Target, futalosine hydrolase from bacteria: MKNPHMYHHILIVSAVYNELSSILDRLESPAALSAGGRKIICGRLEGESVRILITGPGIINTVQSLTAAVENLRPSIIIQTGCAGAFKESGLEVGDIGIATEEIDVQLGIELETGNYPLGELPFSLIEHRDLDLKNRYPLNRKLVDSALDILEDTLENNNTRIKKGPFITVSTITSTEKRARDLYRHFKPCMEQMEGCGAAFLSIHYGILFLEIRSASNMVGRRNVAAWNFNLAFERGTAAVLAIIRNIKMLRSK
Starting binder, a nanobody (VHH) of 118 residues: QVQLQESGGGLVQPGGSLRLSCAASGSTSGIFEMGWYRQVPGKERELVATILTSGKAFFADSARGRFTISRGNAKNTVYLQMNNLKPEDTAVYYCWSQDQGWFPRETWGQGTQVTVSS

Co-folded model of the target and the binder:
């Protein structure tokens, strides 16, 4: 019989190494394996059994990598982290934390004569199982999201970090204009824009695995003002958030 | 571009030791991680050990406790010390590196044969 903690491990995923470098340095009993051409890092973090996966950016990389990891050993929960662009209308600023309530693939649908957003609804579901009929929107577990919000507010409040929950949008075309940013907010009311979340959300629902997405704002969505971006702050704040969740994982899962 | 040069392979008796080394040259400033994979003919290439620029090392279960990995002072060289070698360690060992960035690039060496046989 394998170690029970290996069947109850936490799978932490992000697109690039920099988003998880501090977490990797903190791992206890570090090990690594290969599955599906991907490196999976194993160890203990805050007393919990974890696996860490750097997927590469975008839905394709995320889905291929996550499938390989899940088929190798099923986790009890997937935590997607990383940097993201924040929508100013959400009240988030650079360095703030967002918790996804749902993932929306804003580029999946039928083109309409009226423009790019909203797209027409697909005439078929990508997930159709029991009570689920999902086309381009993937809800996260409400109790899990609310518990994560409570944990982060209680533990990060003193670090001058705003924490908010809300919809995340997944893009394959990074927003670079104020007009597109306003259009996306008008139609979807998102907190954050990123390139991976729908892949992880889809896959988690497909496998029936708990899923949480927590991201730190490295920039604001809109015109690319690179001088105002702060990746180092986002890496620091994102790491703090993930560690807080891991330290409180039993409380998170008890609801 | 990055180029990787391996050395130190060879024939050794069971229970023996070998030290592999790999030197990176070219555009090495972006390298984030280096390490070793191995491949037995007809099988997939498998991870043996890797090490971050921070010095944090990661090992496959088959290597844990018997192998150690380290970086040289300039961090452009990686060493794999293999102790208590077993016949199942027989394989071609490939040096590997990966850079940081939005489009991370892997680089592989040409491989060095390690044969553990009486």
């Amino acid at each position: 019989m394998k170690n029970p903690h290996m069947y109850h491990h936490i799978l932490i995923v992000s697109a690039v190494y920099n988003e998880l470098s501090s977490i990797l340095d903190r791992l206890e009993s570090p090990a690594a394996l290969s599955a599906g051409g991907r490196k999976i890092i194993c160890g203990r973090l805050e007393g919990e059994s974890v696996r860490i996966l750097i997927t590469g950016p975008g839905i394709i990389n995320t889905v291929q990598s996550l499938t390989a990891a899940v088929e190798n050993l099923r986790p009890s929960i997937i935590i997607q982290t990383g940097c993201a662009g924040a929508f100013k209308e959400s009240g988030l600023e650079v360095g703030d934390i967002g918790i996804a309530t749902e993932e929306i693939d804003v580029q999946l649908g039928i083109e309409l004569e009226t423009g790019n957003y909203p797209l027409g609804e697909l005439p078929f579901s990508l997930i159709e199982h029991r009570d689920l009929d999902l086309k381009n929107r993937y809800p996260l577990n409400r109790k899990l999201v609310d518990s994560a919000l409570d944990i982060l507010e209680d533990t990060l409040e003193n670090n001058n970090t705003r924490i908010k929950k809300g919809p995340f949008i997944t893009v394959s075309t990074i927003t670079s204009t104020e007009k597109r940013a306003r259009d996306l907010y008008r139609h979807f009311k998102p907190c954050m824009e990123q390139m991976e979340g729908c892949g992880a959300a889809f896959l988690s629902i497909h496998y029936g695995i708990l899923f949480l997405e927590i991201r730190s704002a490295s920039n604001m969505v809109g015109r690319r003002n690179v001088a105002a971006w702060n990746f180092n702050l986002a890496f620091e704040r994102g790491t703090a958030a993930v560690l807080a969740i891991i330290r409180n994982i039993k409380m998170l899962r008890s609801k | 571009q990055v180029q990787l040069q391996e050395s130190g392979g060879g024939l050794v008796q069971p229970g023996g030791s070998l030290r592999l080394s790999c030197a990176a040259s070219g555009s090495t400033s972006g390298i984030f991680e280096m390490g070793w994979y191995r491949q037995v003919p007809g099988k997939e290439r498998e991870l043996v050990a890797t090490i971050l620029t921070s010095g944090k090392a990661f090992f496959a279960d088959s290597a844990r406790g018997r192998f150690t990995i380290s970086r040289g002072n300039a961090k452009n060289t990686v060493y794999l010390q293999m102790n208590n070698l077993k016949p199942e360690d027989t394989a071609v060992y490939y040096c590997w590196s990966q850079d940081q960035g939005w489009f991370p690039r892997e680089t592989w060496g040409q491989g060095t044969q390690v044969t553990v046989s009486s």

Binder residues are numbered sequentially along the chain shown, not by an antibody scheme. The structures and the effects on binding come from a structure prediction model, not from measurement, and may not reflect real binding.

The site on the target centers on a helix that carries Y17, N18, E19, S21, L24 and D25. Beside it lie strands with A31, A32, L33, S34, K39, I41 and I54, and loops with V16, L27, P30, G56 and P57. F231, from a distant helix, sits at one edge. Most of this surface is nonpolar, but K39 offers a positive charge and D25 a negative one.

In the starting model, all three CDRs of the binder take part. In CDR1, F32 packs on Y17, while E33 hydrogen-bonds to Y17 and forms a salt bridge with K39. In CDR2, L52 packs on L24, S54 hydrogen-bonds to D25, K56 bonds to the backbone of D25 and L27, F58 packs on L24, P30 and I41, and F59 pairs backbone to backbone with A32. In CDR3, Q98 and Q100 reach Y17 and N18, and W102 packs on V16 and F231. The framework residue L47 adds packing on A32 and K39. This binder is the first reference, and each candidate is compared with the reference of its moment.

Taken on its own, S54G appears to disfavor binding, a plain step down in the predictions, so the reference stays. S54 lies in CDR2, where its side chain hydrogen-bonds to D25 of the target. Glycine has no side chain and cannot make that bond, which probably contributes to the loss. The model does not settle on a dependable arrangement for this candidate, so its new contacts cannot be read.

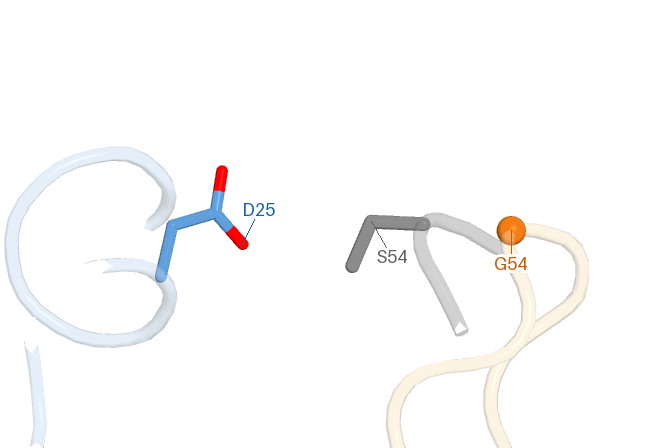
S54G in CDR2, with the old side chain in gray, the new residue in orange and the target's D25 in blue. These views use one predicted model apiece and draw its polar contacts as dashes; a bond that most other predictions lack is treated as absent in the text.

With S54A in place, the target is predicted to be engaged worse than by the reference, again by a plain margin, and the substitution is not kept. The position is the same, and so is the bond at stake, the one from S54 to D25. Alanine keeps a small side chain but lacks the hydroxyl, so the polar group itself, rather than mere bulk, seems to matter here. Once more the placement is too uncertain to show what replaces the old contact.

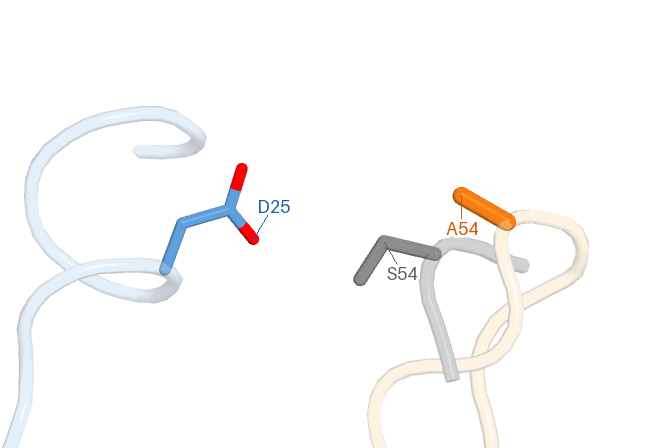
S54A in CDR2, near the target's D25.

The variant with E33Y and F59L is thought to leave this binder far less able to bind the target, and the reference is unchanged. E33, in CDR1, supplies a hydrogen bond to Y17 and a salt bridge with K39. Tyrosine carries no negative charge to pair with that lysine, a likely part of the problem. F59, in CDR2, pairs with A32 through its backbone, which leucine could in principle still do. The two substitutions are not separated, and the model gives no reliable view of the new interface.

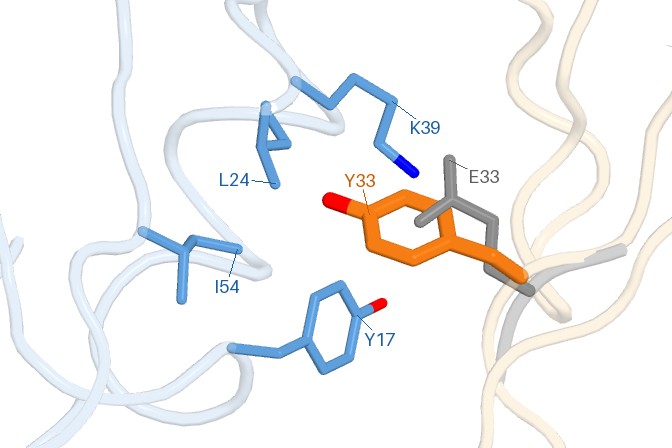
E33Y in CDR1, with the target's Y17, L24, K39 and I54.

Taken on its own, P104M appears to favor binding strongly, and this candidate becomes the new reference. Position 104 is in CDR3, where the proline of the starting binder has no lasting contact with the target. The methionine packs on V16 and I54, and in the same model F58 of the binder also gains packing on A31. A long, nonpolar side chain suits these nonpolar neighbors, which is the probable source of the gain.

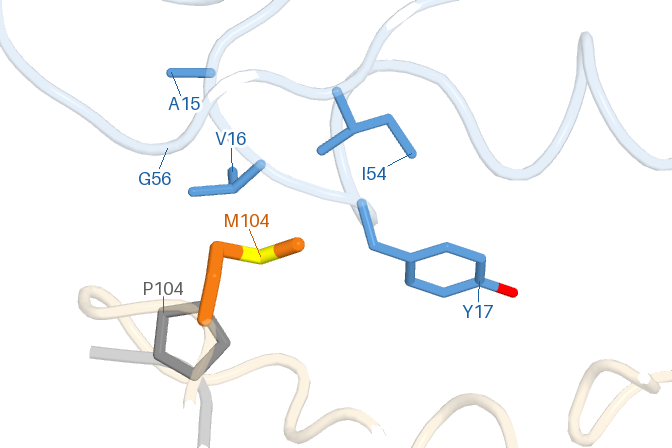
P104M in CDR3, with the target's V16, Y17, I54 and G56 among the residues around it.

With Q100Y and W102F in place, the target is predicted to be engaged worse than by the reference, a plain loss, and neither substitution is carried forward. Both positions are in CDR3. In the reference, Q100 only grazes Y17 and N18, while W102 packs on P57. Y100 looks busier, packing on Y17 and I54 and hydrogen-bonding to K39, and R64 of the binder gains a bond to the backbone of P30. F102, however, keeps only a light touch on P57. The smaller aromatic ring may cost more than the tyrosine brings, but the pair does not show which substitution is responsible.

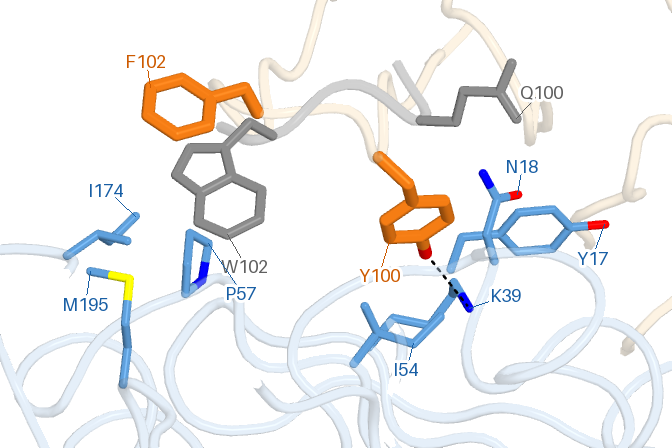
Q100Y and W102F in CDR3, with the target's Y17, N18, K39, I54 and P57.

The M104E variant is thought to leave this binder far less able to bind the target, so M104 stays in the reference. The methionine packs on V16 and I54. The glutamate still packs on V16 and gains a hydrogen bond to the backbone of Y17, but its contact with I54 is gone. A charged group is a poor match for this largely nonpolar spot, and one new hydrogen bond does not appear to make up for that.

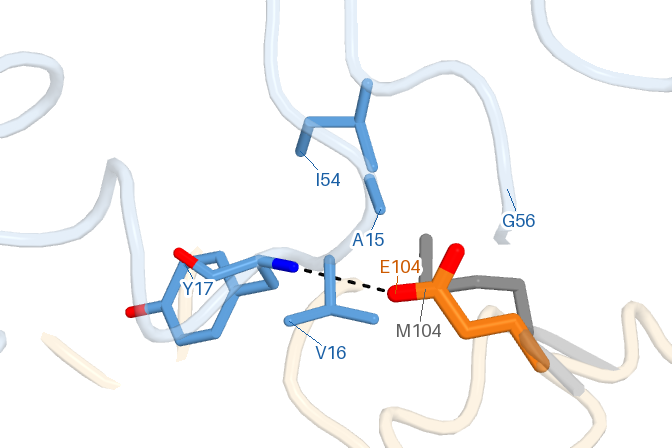
M104E in CDR3, with the target's V16, Y17, I54 and G56.

Taken together, L52I and Q100S appear to favor binding by a plain margin, and both enter the reference. In CDR2, L52 packs on L24, whereas I52 only brushes L24 and D25. In CDR3, Q100 has just a slight touch on Y17 and N18, while S100 forms a hydrogen bond to N18 through its own backbone. The firmer hold on N18 may account for the gain, though the two substitutions are not tested apart.

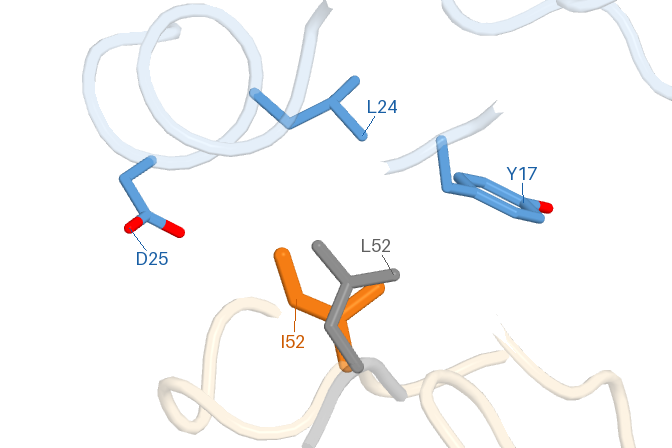
L52I in CDR2, with the target's Y17, L24 and D25.

With M104G in place, the target is predicted to be engaged far worse than by the reference, and the methionine is retained. In the current reference, M104 packs on V16, Y17 and I54; the glycine touches none of them. The effect spreads through CDR3, where W96 loses its packing on K39 and W102 loses V16, while Q98 gains a hydrogen bond to Y17. The simplest reading is that removing a nonpolar side chain leaves this part of the target uncovered.

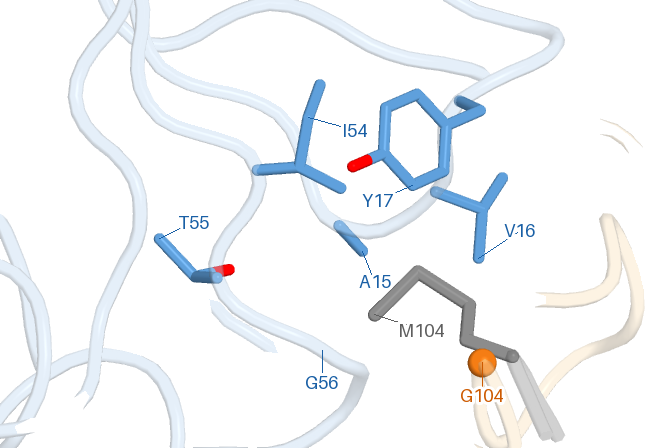
M104G in CDR3, with the target's V16, Y17, I54 and G56.

The variant with I52L and S54L is thought to leave this binder far less able to bind the target, and the reference holds. Both positions are in CDR2. I52 makes only light contact with L24 and D25, and S54 hydrogen-bonds to D25. Leucine at 54 is larger than glycine or alanine but equally unable to form that bond, so its loss is a reasonable suspect. The share owed to I52L is unknown, and the model offers no trustworthy contacts for the new pair.

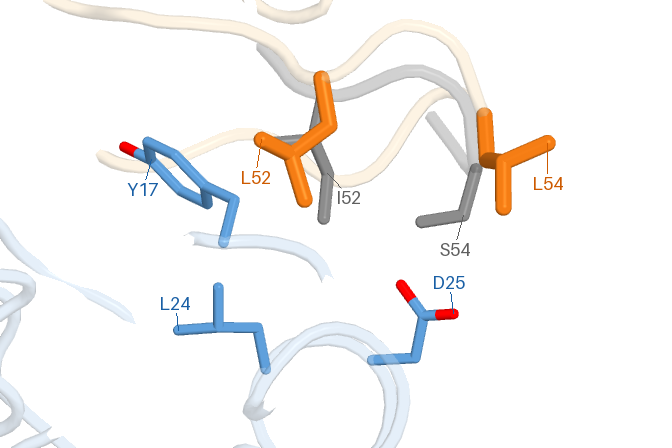
I52L and S54L in CDR2, with the target's Y17, L24 and D25.

Taken together, F59I and W96V appear to be binding-neutral in the predictions, and the reference is left as it is. F59, in CDR2, bonds to A32 backbone to backbone, and I59 keeps that pairing. W96, in CDR3, packs on K39, a contact V96 does not make. Elsewhere, E33 gains packing on K39 and L47 gains L33, while K56 loses its packing on D25. These gains and losses may roughly cancel.

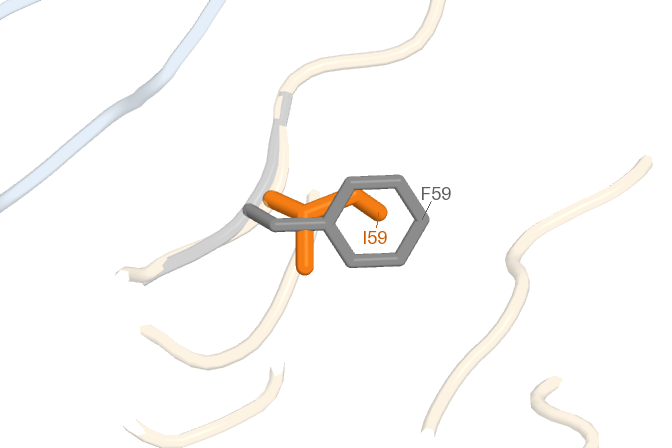
F59I in CDR2, with no target residue close enough to be drawn.

With F32Y and F103S in place, the target is predicted to be engaged better than by the reference, a plain improvement, and both substitutions are carried forward. F32, in CDR1, packs on Y17, S21 and L24, and Y32 does the same. Position 103, in CDR3, has no lasting contact with the target before or after. The visible change is at S100, which now bonds to N18 with its side chain and also pairs with it backbone to backbone. That may explain the gain, but the contacts do not show which substitution brings it about.

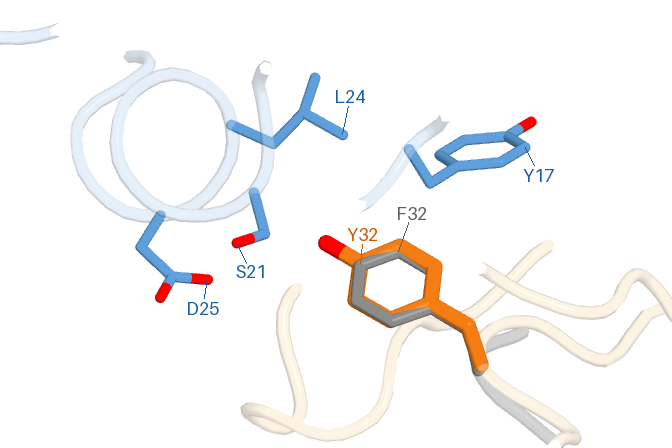
F32Y in CDR1, with the target's Y17, S21, L24 and D25.

The F58Y variant is thought to leave this binder far less able to bind the target, so F58 remains. This CDR2 phenylalanine packs on P30, A31 and I41. Tyrosine keeps P30 and I41 and adds a hydrogen bond to the backbone of L24, but loses A31. Y32 also loses L24, and S100 loses its side-chain and backbone-to-backbone bonds to N18. An added hydroxyl may sit badly against such a nonpolar patch, even though it finds a partner.

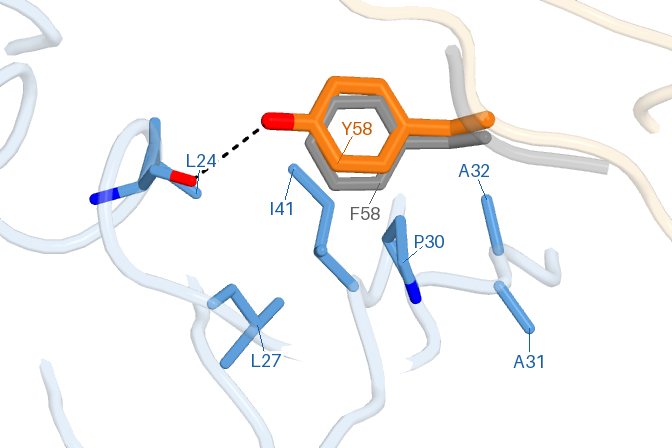
F58Y in CDR2, with the target's L24, P30, A31 and I41.

Taken on its own, E33D appears to favor binding by a plain margin, and D33 joins the reference. E33, in CDR1, hydrogen-bonds to Y17 and forms a salt bridge with K39. D33 keeps both and adds packing on Y17. Nearby, T50 gains a hydrogen bond and packing on K39, and L47 gains packing on L33, while Y32 loses L24, W96 loses K39 and M104 loses G56. The shorter acid keeps the needed charge and seems to fit this spot more closely.

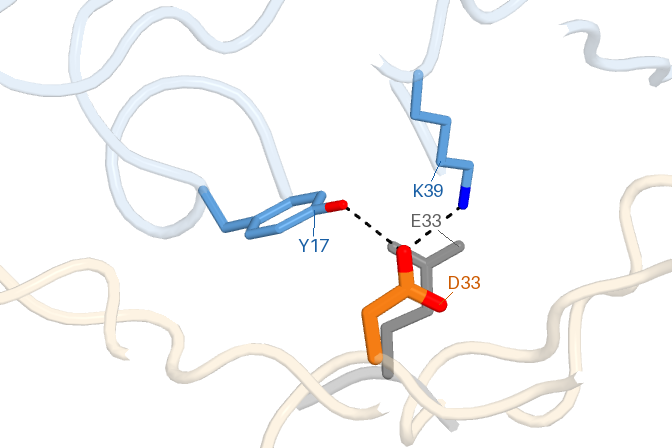
E33D in CDR1, with the target's Y17 and K39.

With F59V and G101L in place, the target is predicted to be engaged worse than by the reference, a plain loss, and neither is kept. In CDR2, F59 bonds to A32 through its backbone, while V59 has only faint contact with P30, A31 and A32. In CDR3, residue 101 barely meets V16 and N18 either way. M104 regains G56, but D33 loses its hydrogen bond to and packing on Y17, and Y32 loses S21. The loss of the pairing with A32 may contribute, though the substitutions are not separated.

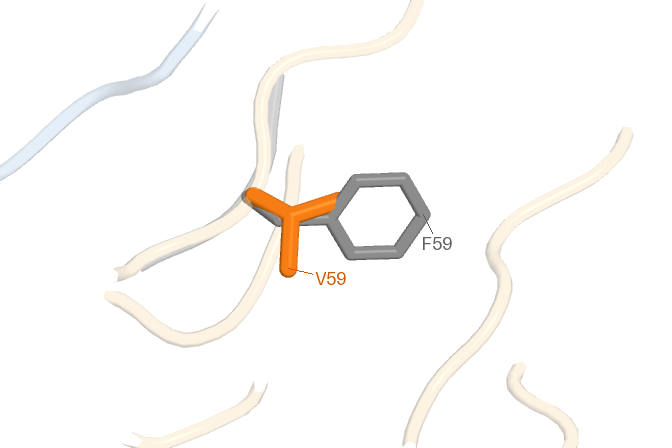
F59V in CDR2, with no target residue close enough to be drawn.

The variant with D33E and F58V is thought to leave this binder far less able to bind the target, and the reference stands. D33 bonds to Y17 and K39, and F58 packs on P30, A31 and I41. D33E alone would simply restore the previous reference, predicted to be plainly weaker rather than far weaker, so F58V probably adds to the loss. Valine is nonpolar but much smaller than phenylalanine and would cover less of the patch. No dependable contacts are available for the new pair.

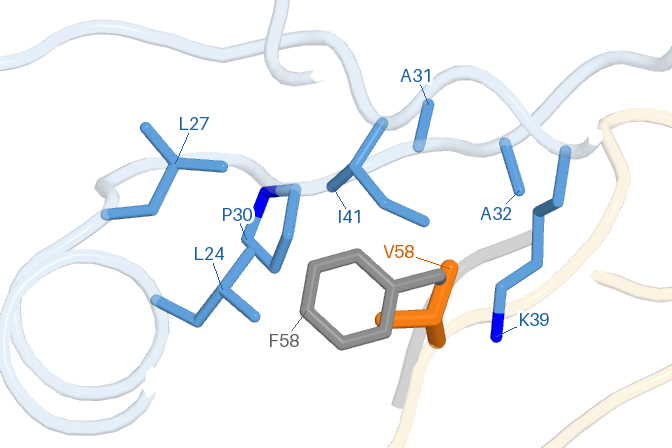
F58V in CDR2, with the target's L24, P30, A31 and I41.

Taken on its own, I52R appears to disfavor binding strongly, and I52 is kept. The isoleucine only grazes L24 and D25. The arginine makes many more contacts: a salt bridge with D25, hydrogen bonds to the side chain and backbone of S21, and packing on L24. Meanwhile L47 loses its packing on L33 and its backbone bond to S34, and T50 loses its hydrogen bond to K39. Those losses may matter, but the contacts do not fully explain so large a drop.

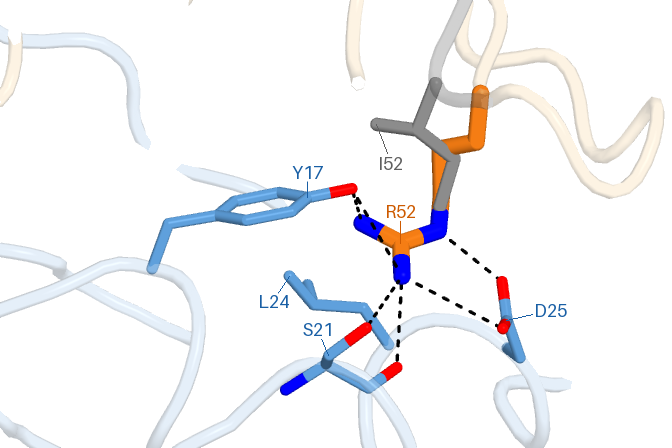
I52R in CDR2, with the target's Y17, S21, L24 and D25.

The best design overall is therefore the reference with D33, predicted to bind far better than the starting binder. It carries F32Y, E33D, L52I, Q100S, F103S and P104M: QVQLQESGGGLVQPGGSLRLSCAASGSTSGIYDMGWYRQVPGKERELVATIITSGKAFFADSARGRFTISRGNAKNTVYLQMNNLKPEDTAVYYCWSQDSGWSMRETWGQGTQVTVSS

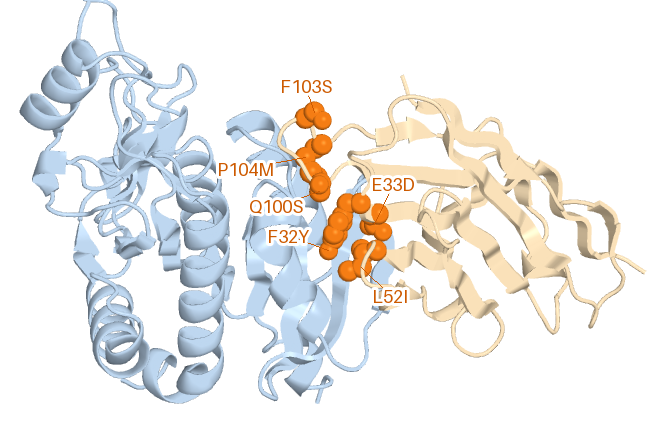
The whole final complex, with the target in pale blue, the binder in pale orange and the side chains that differ from the starting binder as orange spheres.

What this target wants, as far as the predictions go, is a nonpolar surface with a few well-placed polar groups. Position 104 favors a long, nonpolar side chain against V16, Y17 and I54; proline, glycine and glutamate all fare far worse there. Position 58 favors phenylalanine over P30, A31 and I41. Tyrosine is strongly disfavored, and valine probably is too, though it is tried only alongside D33E.

Position 33 favors a short acid facing K39 and Y17, with aspartate ahead of glutamate; tyrosine does badly, but only in a pair. Position 54 favors serine, whose bond to D25 is lost with glycine or alanine, and leucine also fares badly in a pair. At 52, a modest nonpolar residue is the safer choice, since arginine is strongly disfavored despite its many contacts.

Other lessons are softer. Serine at 100, held to N18, and tyrosine at 32 both arrive with partners, so their own shares are unknown. Position 59 seems to tolerate isoleucine when W96V accompanies it, while its pairs with leucine or valine do worse. K56, which bonds to the backbone of D25 and L27, is never varied, so keeping it is a cautious choice rather than a tested one. Above all, the predictions favor avoiding charge or lost bulk at 104, and they warn that a new hydrogen bond or salt bridge does not guarantee a better binder.